# Tuning a minibinder against an Acidithiobacillus TonB domain

The most distinctive residue at this site is an arginine that offers both a charged tip and a long, partly nonpolar stem, right beside a patch of isoleucine and leucine. It belongs to our target, a TonB C-terminal domain-containing protein from Acidithiobacillus.

Target sequence: MPPAPVTPPPPTPAPAPPAPVYSGIGAYGSGARSQVKRNLRISAIIKRLHLHGTVVVSFRVSPGGGKAFTVRVVGGTSNPLIRRAALRALSATAFPAYTSTMPNKALTFTVPIEIS

Starting minibinder, 67 residues: SEEEEIEEFIRGLSREDLEEALEFVDFHLKNGRDGLTPDRRRFRRLFRQMYPRELRAFRRRRRRARQ

None of these binders has been made or assayed, so every structure and binding effect is a prediction.

That arginine is target R48, and it starts out paired with binder D39. Binder F9, F24 and F43 cover the nonpolar surface around target I45, L49 and L51, while binder helix 2 also runs past target P80, L81 and R84. All substitutions are in the binder.

## 1. E23I and L29E

In the E23I/L29E variant, the binder's predicted hold on the target is stronger than at the start. On helix 2, E23 lies against target P80 and L81 and forms a salt bridge with target R84. Isoleucine gives up the bridge but packs against all three, plausibly suiting this largely nonpolar spot. Position 29 has no stable contact either way, though its contribution cannot be separated. Both substitutions carry forward.

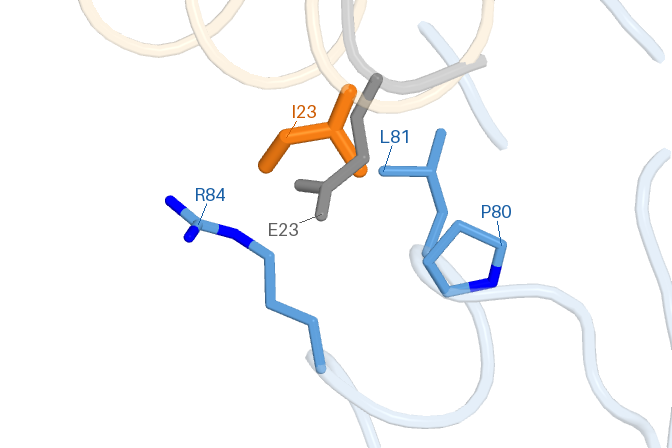
E23I beside target P80, L81 and R84, with the old side chain gray, the new one orange and target residues blue. Here and below, any dashes link polar atoms that lie close in one sampled model; the discussion ignores those that don't recur across predictions.

## 2. I23M, F24Y and R40S

When introduced into this binder, I23M, F24Y and R40S impair predicted binding. Methionine loses target L81, while tyrosine keeps the partners of F24. On helix 3, serine drops the hydrogen bonds from R40 to the backbone of target L49 and H50, probably because it is too short.

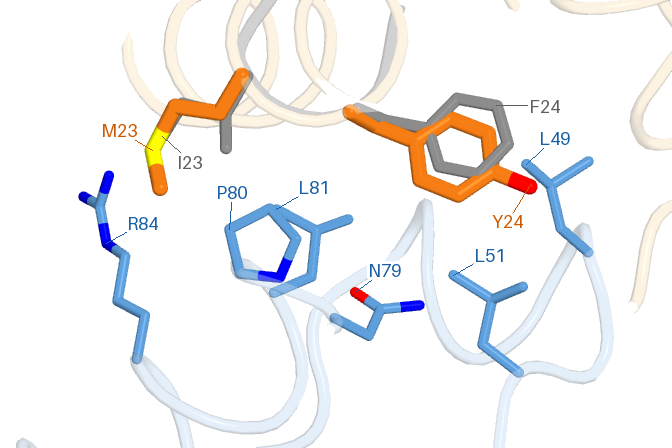
F24Y and I23M among target L49, L51, P80, L81 and R84.

## 3. D17I, I23V and R40E

With D17I, I23V and R40E in place, the modelled binder falls far short of the best design so far. I17 gains target I45 as binder L13 loses it, and the smaller V23 no longer reaches target R84. E40 still touches target L49 and L51 but makes no backbone hydrogen bonds, perhaps because a carboxylate cannot donate them.

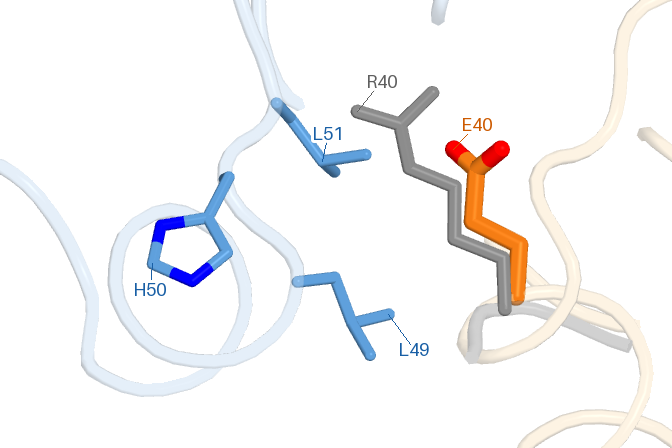
R40E next to target L49, H50 and L51.

## 4. F9L and F24M

Provided F9L and F24M are present, the binder's hold is expected to loosen sharply. On helix 1, leucine keeps target A44 and R48 but misses I45. M24 picks up target I45 while giving up L51. Broad aromatic rings may cover this patch better, although the two losses cannot be weighed separately.

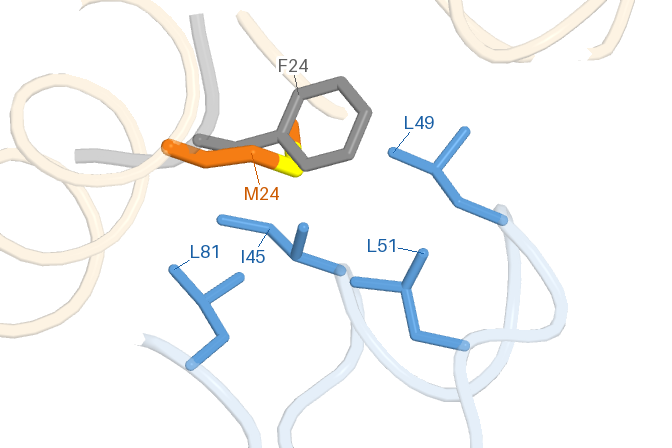
F24M with target I45, L49, L51 and L81.

## 5. F24Y and F27Y

After F24Y and F27Y, the binder is predicted to hold on about as tightly as the best design so far. Y24 keeps target L49, L51 and L81, while Y27 stays on target P80 and hydrogen-bonds to S78. The hydroxyls seem tolerated without adding much, and neither is kept.

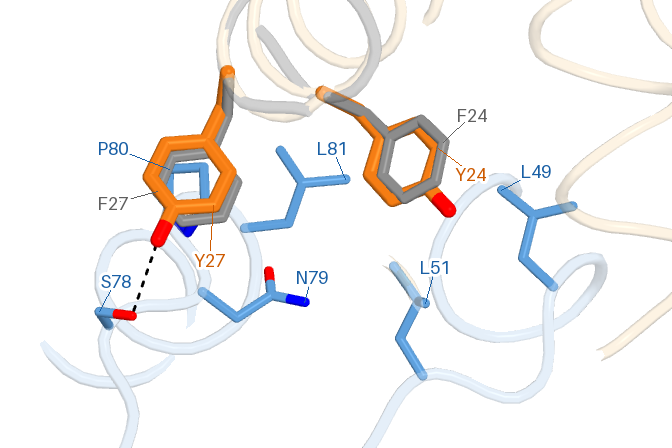
F24Y and F27Y near target L49, L51, S78, P80 and L81.

## 6. D39L, R40Q and R42L

Next come D39L, R40Q and R42L, and this binder is computed to bind more strongly than the best design so far. Position 39 trades its salt bridge with target R48 for packing against target L49, and binder E5 takes over the arginine. Q40 keeps a backbone hydrogen bond to target L49 and contact with L51, while position 42 stays off the interface.

Helix 3 may thus gain nonpolar contact without leaving the arginine unpaired. All three substitutions carry forward and share the credit.

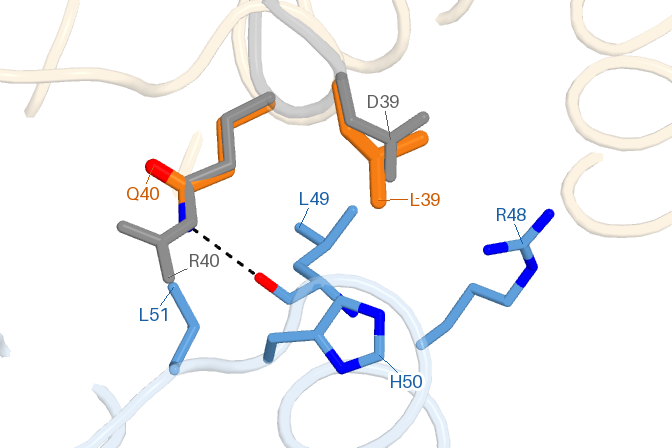
R40Q and D39L beside target R48, L49, H50 and L51.

## 7. F27H and P38A

In the F27H/P38A variant, the predicted hold is essentially unchanged. Histidine keeps target P80 but loses S78, suggesting that the serine contact matters little. Position 38 has no lasting target contact, and neither substitution is retained.

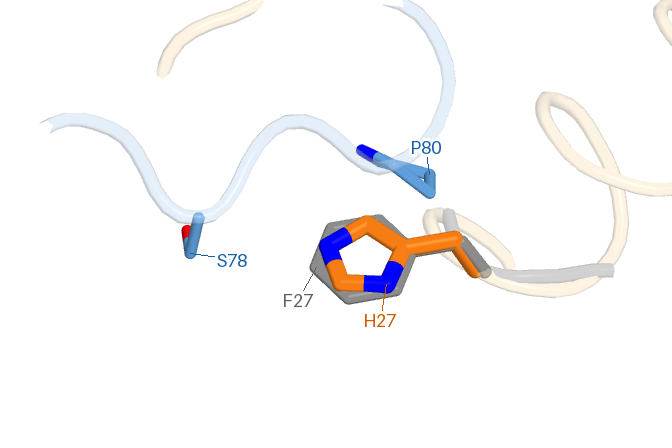
F27H beside target S78 and P80.

## 8. E16M, E19R and E20D

Introducing E16M, E19R and E20D severely impairs predicted binding. M16 only grazes target R88, and R19 puts a positive charge near target R84, where repulsion is likely. D20 preserves the hydrogen bond to target S43 and the salt bridge to R84, but no longer packs against that arginine. Binder F24 also loses target L81.

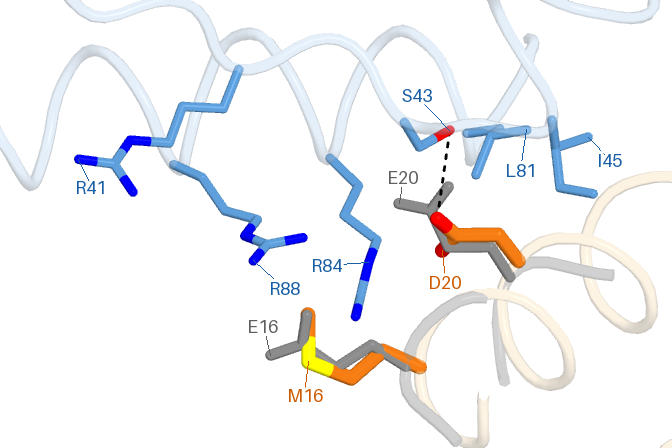
E20D and E16M near target S43, I45, L81, R84 and R88.

## 9. F27H, P38A and R48K

With F27H, P38A and R48K in place, the modelled binder appears to match the best design so far, which stays as it is. This R48 is the binder's own, and neither it nor the lysine steadily touches the target. H27 again rests on target P80 alone.

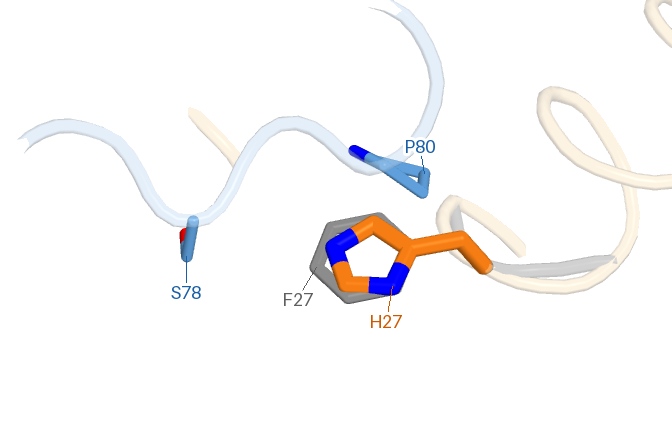
F27H with target S78 and P80.

## 10. E20M, I23L and Q40M

Once E20M, I23L and Q40M are present, the hold is expected to loosen. M20 still touches target S43 and R84 but cannot reproduce glutamate's hydrogen bond and salt bridge. M40 likewise loses the backbone bond to target L49, and L23 loses target R84. Packing alone seems a poor replacement for these polar links.

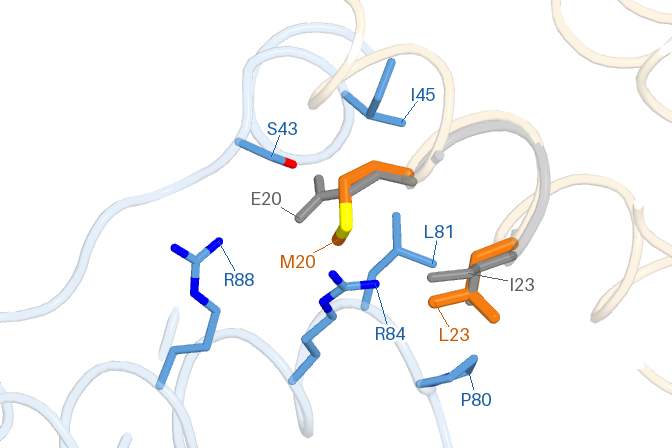
E20M and I23L among target S43, I45, P80, L81 and R84.

## 11. F9M, F24Y and F43G

After F9M, F24Y and F43G, the binder is predicted to hold on far more loosely than the best design so far. M9 and Y24 keep their partners, but glycine removes the ring that covers target I45 and L49 and may destabilize helix 3. Since F24Y is tolerated in variant 5, F43G is the likelier culprit, with F9M not excluded.

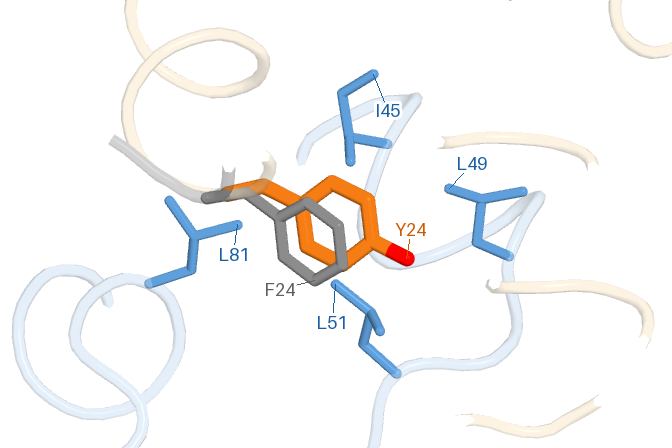
F24Y against target I45, L49, L51 and L81.

## 12. E5R and F24E

Take E5R and F24E: this binder is computed to bind more weakly than the best design so far. R5 faces the like charge of target R48, although binder E2 supplies a replacement salt bridge. E24 hydrogen-bonds to target N79 but loses L49, and placing a carboxylate against target L51 and L81 probably carries a desolvation cost.

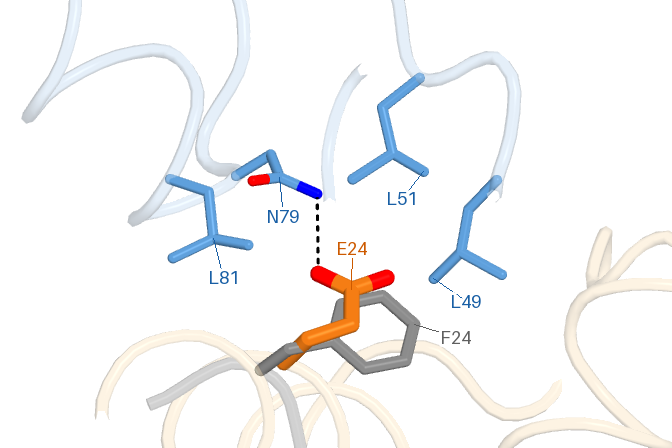
F24E with target L49, L51, N79 and L81.

## 13. L13T, E20Q and A21V

In the L13T/E20Q/A21V variant, the predicted hold is far weaker. No reliable binding arrangement emerges, so contacts cannot explain the result. In the best design so far, all three positions lie by target I45, and E20 forms a salt bridge that neutral glutamine cannot make.

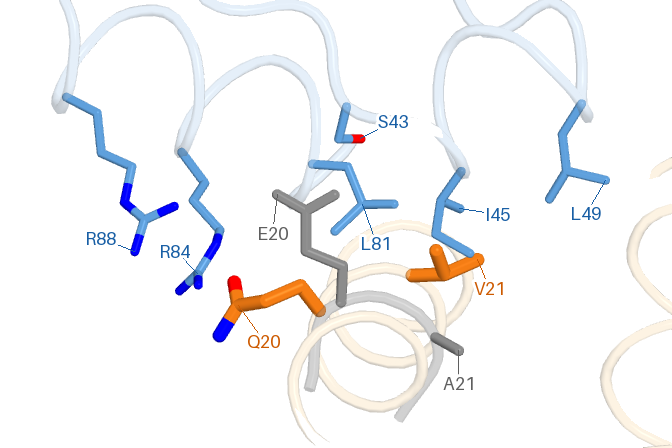
E20Q and A21V, laid onto the earlier design's pose, near target S43, I45, L81 and R84.

## 14. F9K, E19L and F43Y

Introduced together, F9K, E19L and F43Y impair predicted binding. Lysine loses target A44 and I45, touching only the similarly charged R48, whose bridge to binder E5 disappears. Y43 and binder L13 also lose target I45, while position 19 still just brushes target R84. Uncovering that isoleucine may account for much of the drop.

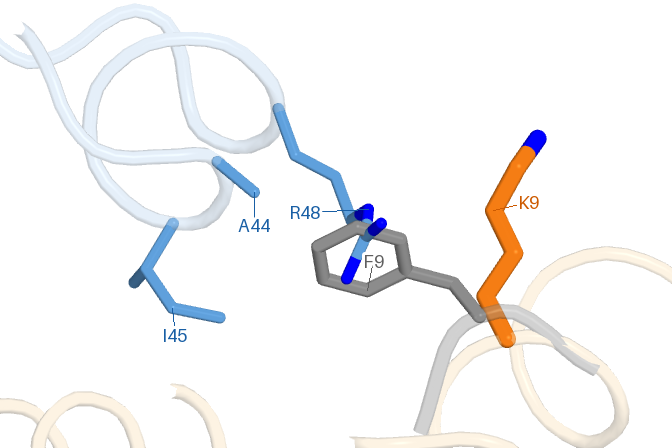
F9K beside target A44, I45 and R48.

## 15. D17A, F27H and R33T

With D17A, F27H and R33T in place, the modelled binder roughly equals the best design so far. A17 gains target I45 as binder L13 and E20 lose it, possibly an even trade. H27 keeps target P80, and loop position 33 has no consistent contact. Nothing carries forward.

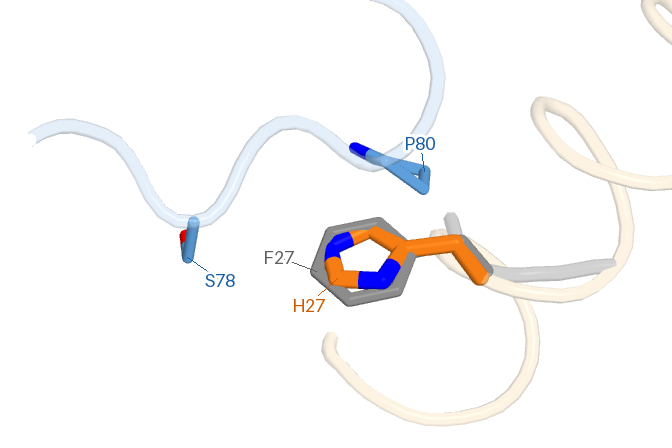
F27H near target S78 and P80.

## 16. F9D and L39Y

Provided F9D and L39Y are present, the hold is expected to loosen greatly. Aspartate replaces binder E5 as the salt-bridge partner of target R48, but abandons target A44 and I45. Y39 stays on target L49, while binder F24 loses target L81. The new charge pair apparently cannot repay the lost packing.

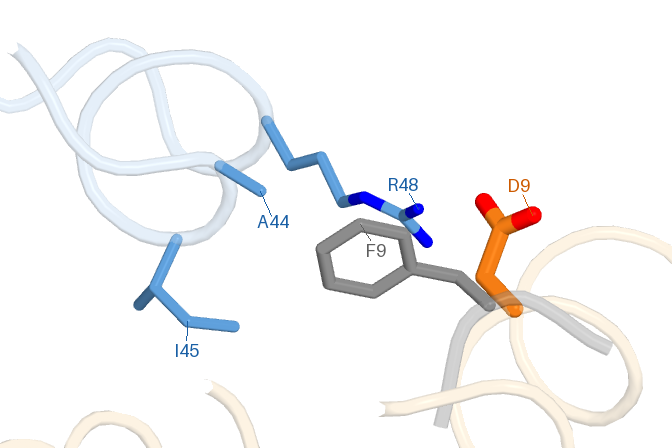
F9D with target A44, I45 and R48.

## 17. L39F and F43M

After L39F and F43M, the predicted grip is much looser than that of the best design so far. F39 adds contact with target R48, which loses its bridge to binder E5, and M43 no longer reaches target I45. As in variant 16, binder F24 loses target L81 and binder Q40 loses target L51, hinting that a ring at 39 shifts the interface.

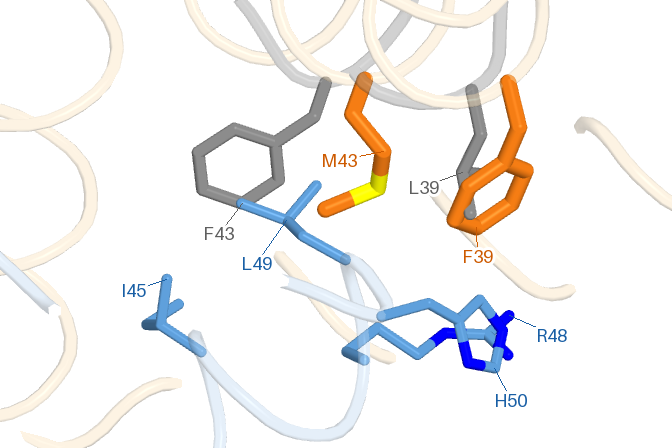
L39F and F43M among target I45, R48, L49 and H50.

## 18. E5R, F27H and R33T

Given E5R, F27H and R33T, this binder is computed to bind about as strongly as the best design so far and does not replace it. R5 sits near target R48, but binder E2 again supplies the salt bridge. H27 keeps target P80, and T33 stays clear. This tolerance of E5R points to F24E as the main liability in variant 12.

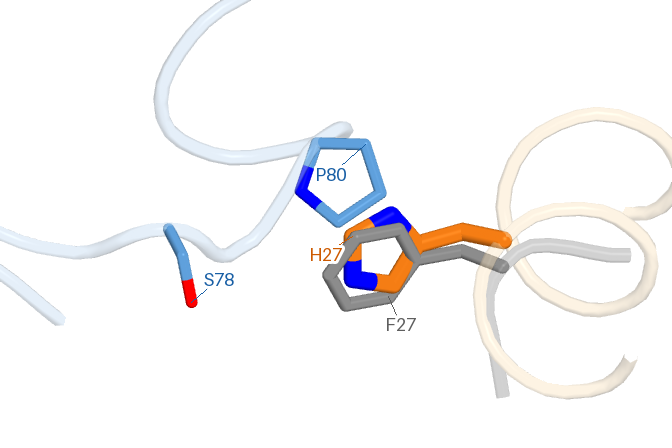
F27H alongside target S78 and P80.

## What this target wants from a binder

The best design overall is variant 6, which carries E23I, L29E, D39L, R40Q and R42L and has a confidently predicted interface.

Final sequence: SEEEEIEEFIRGLSREDLEEALIFVDFHEKNGRDGLTPLQRLFRRLFRQMYPRELRAFRRRRRRARQ

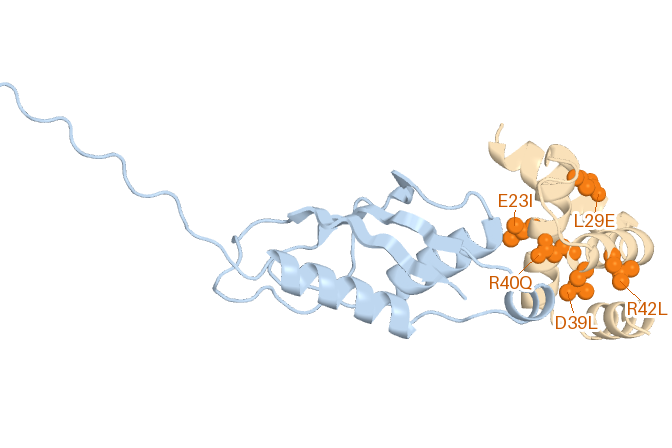
The final complex, with the target pale blue, the binder pale orange and side chains that differ from the start as orange spheres.

The predictions favor aromatic rings at binder positions 9, 24 and 43, covering target I45, L49, L51 and L81. Beside them, they favor aliphatic side chains: I23 against target P80 and L81, and L39 against target L49. The preferred polar links are binder E20, reaching target S43 and R84, and a long hydrogen-bond donor at 40 for the backbone of target L49. Position 27 accepts phenylalanine, tyrosine or histidine, and the acidic partner for target R48 can come from more than one position.

Because the substitutions come in groups, individual preferences remain inferences. With that caveat, the predictions argue against charges at 9 or 24, shrinking the core rings, an aromatic at 39, removing the polar groups at 20 and 40, and positive charge beside target R84.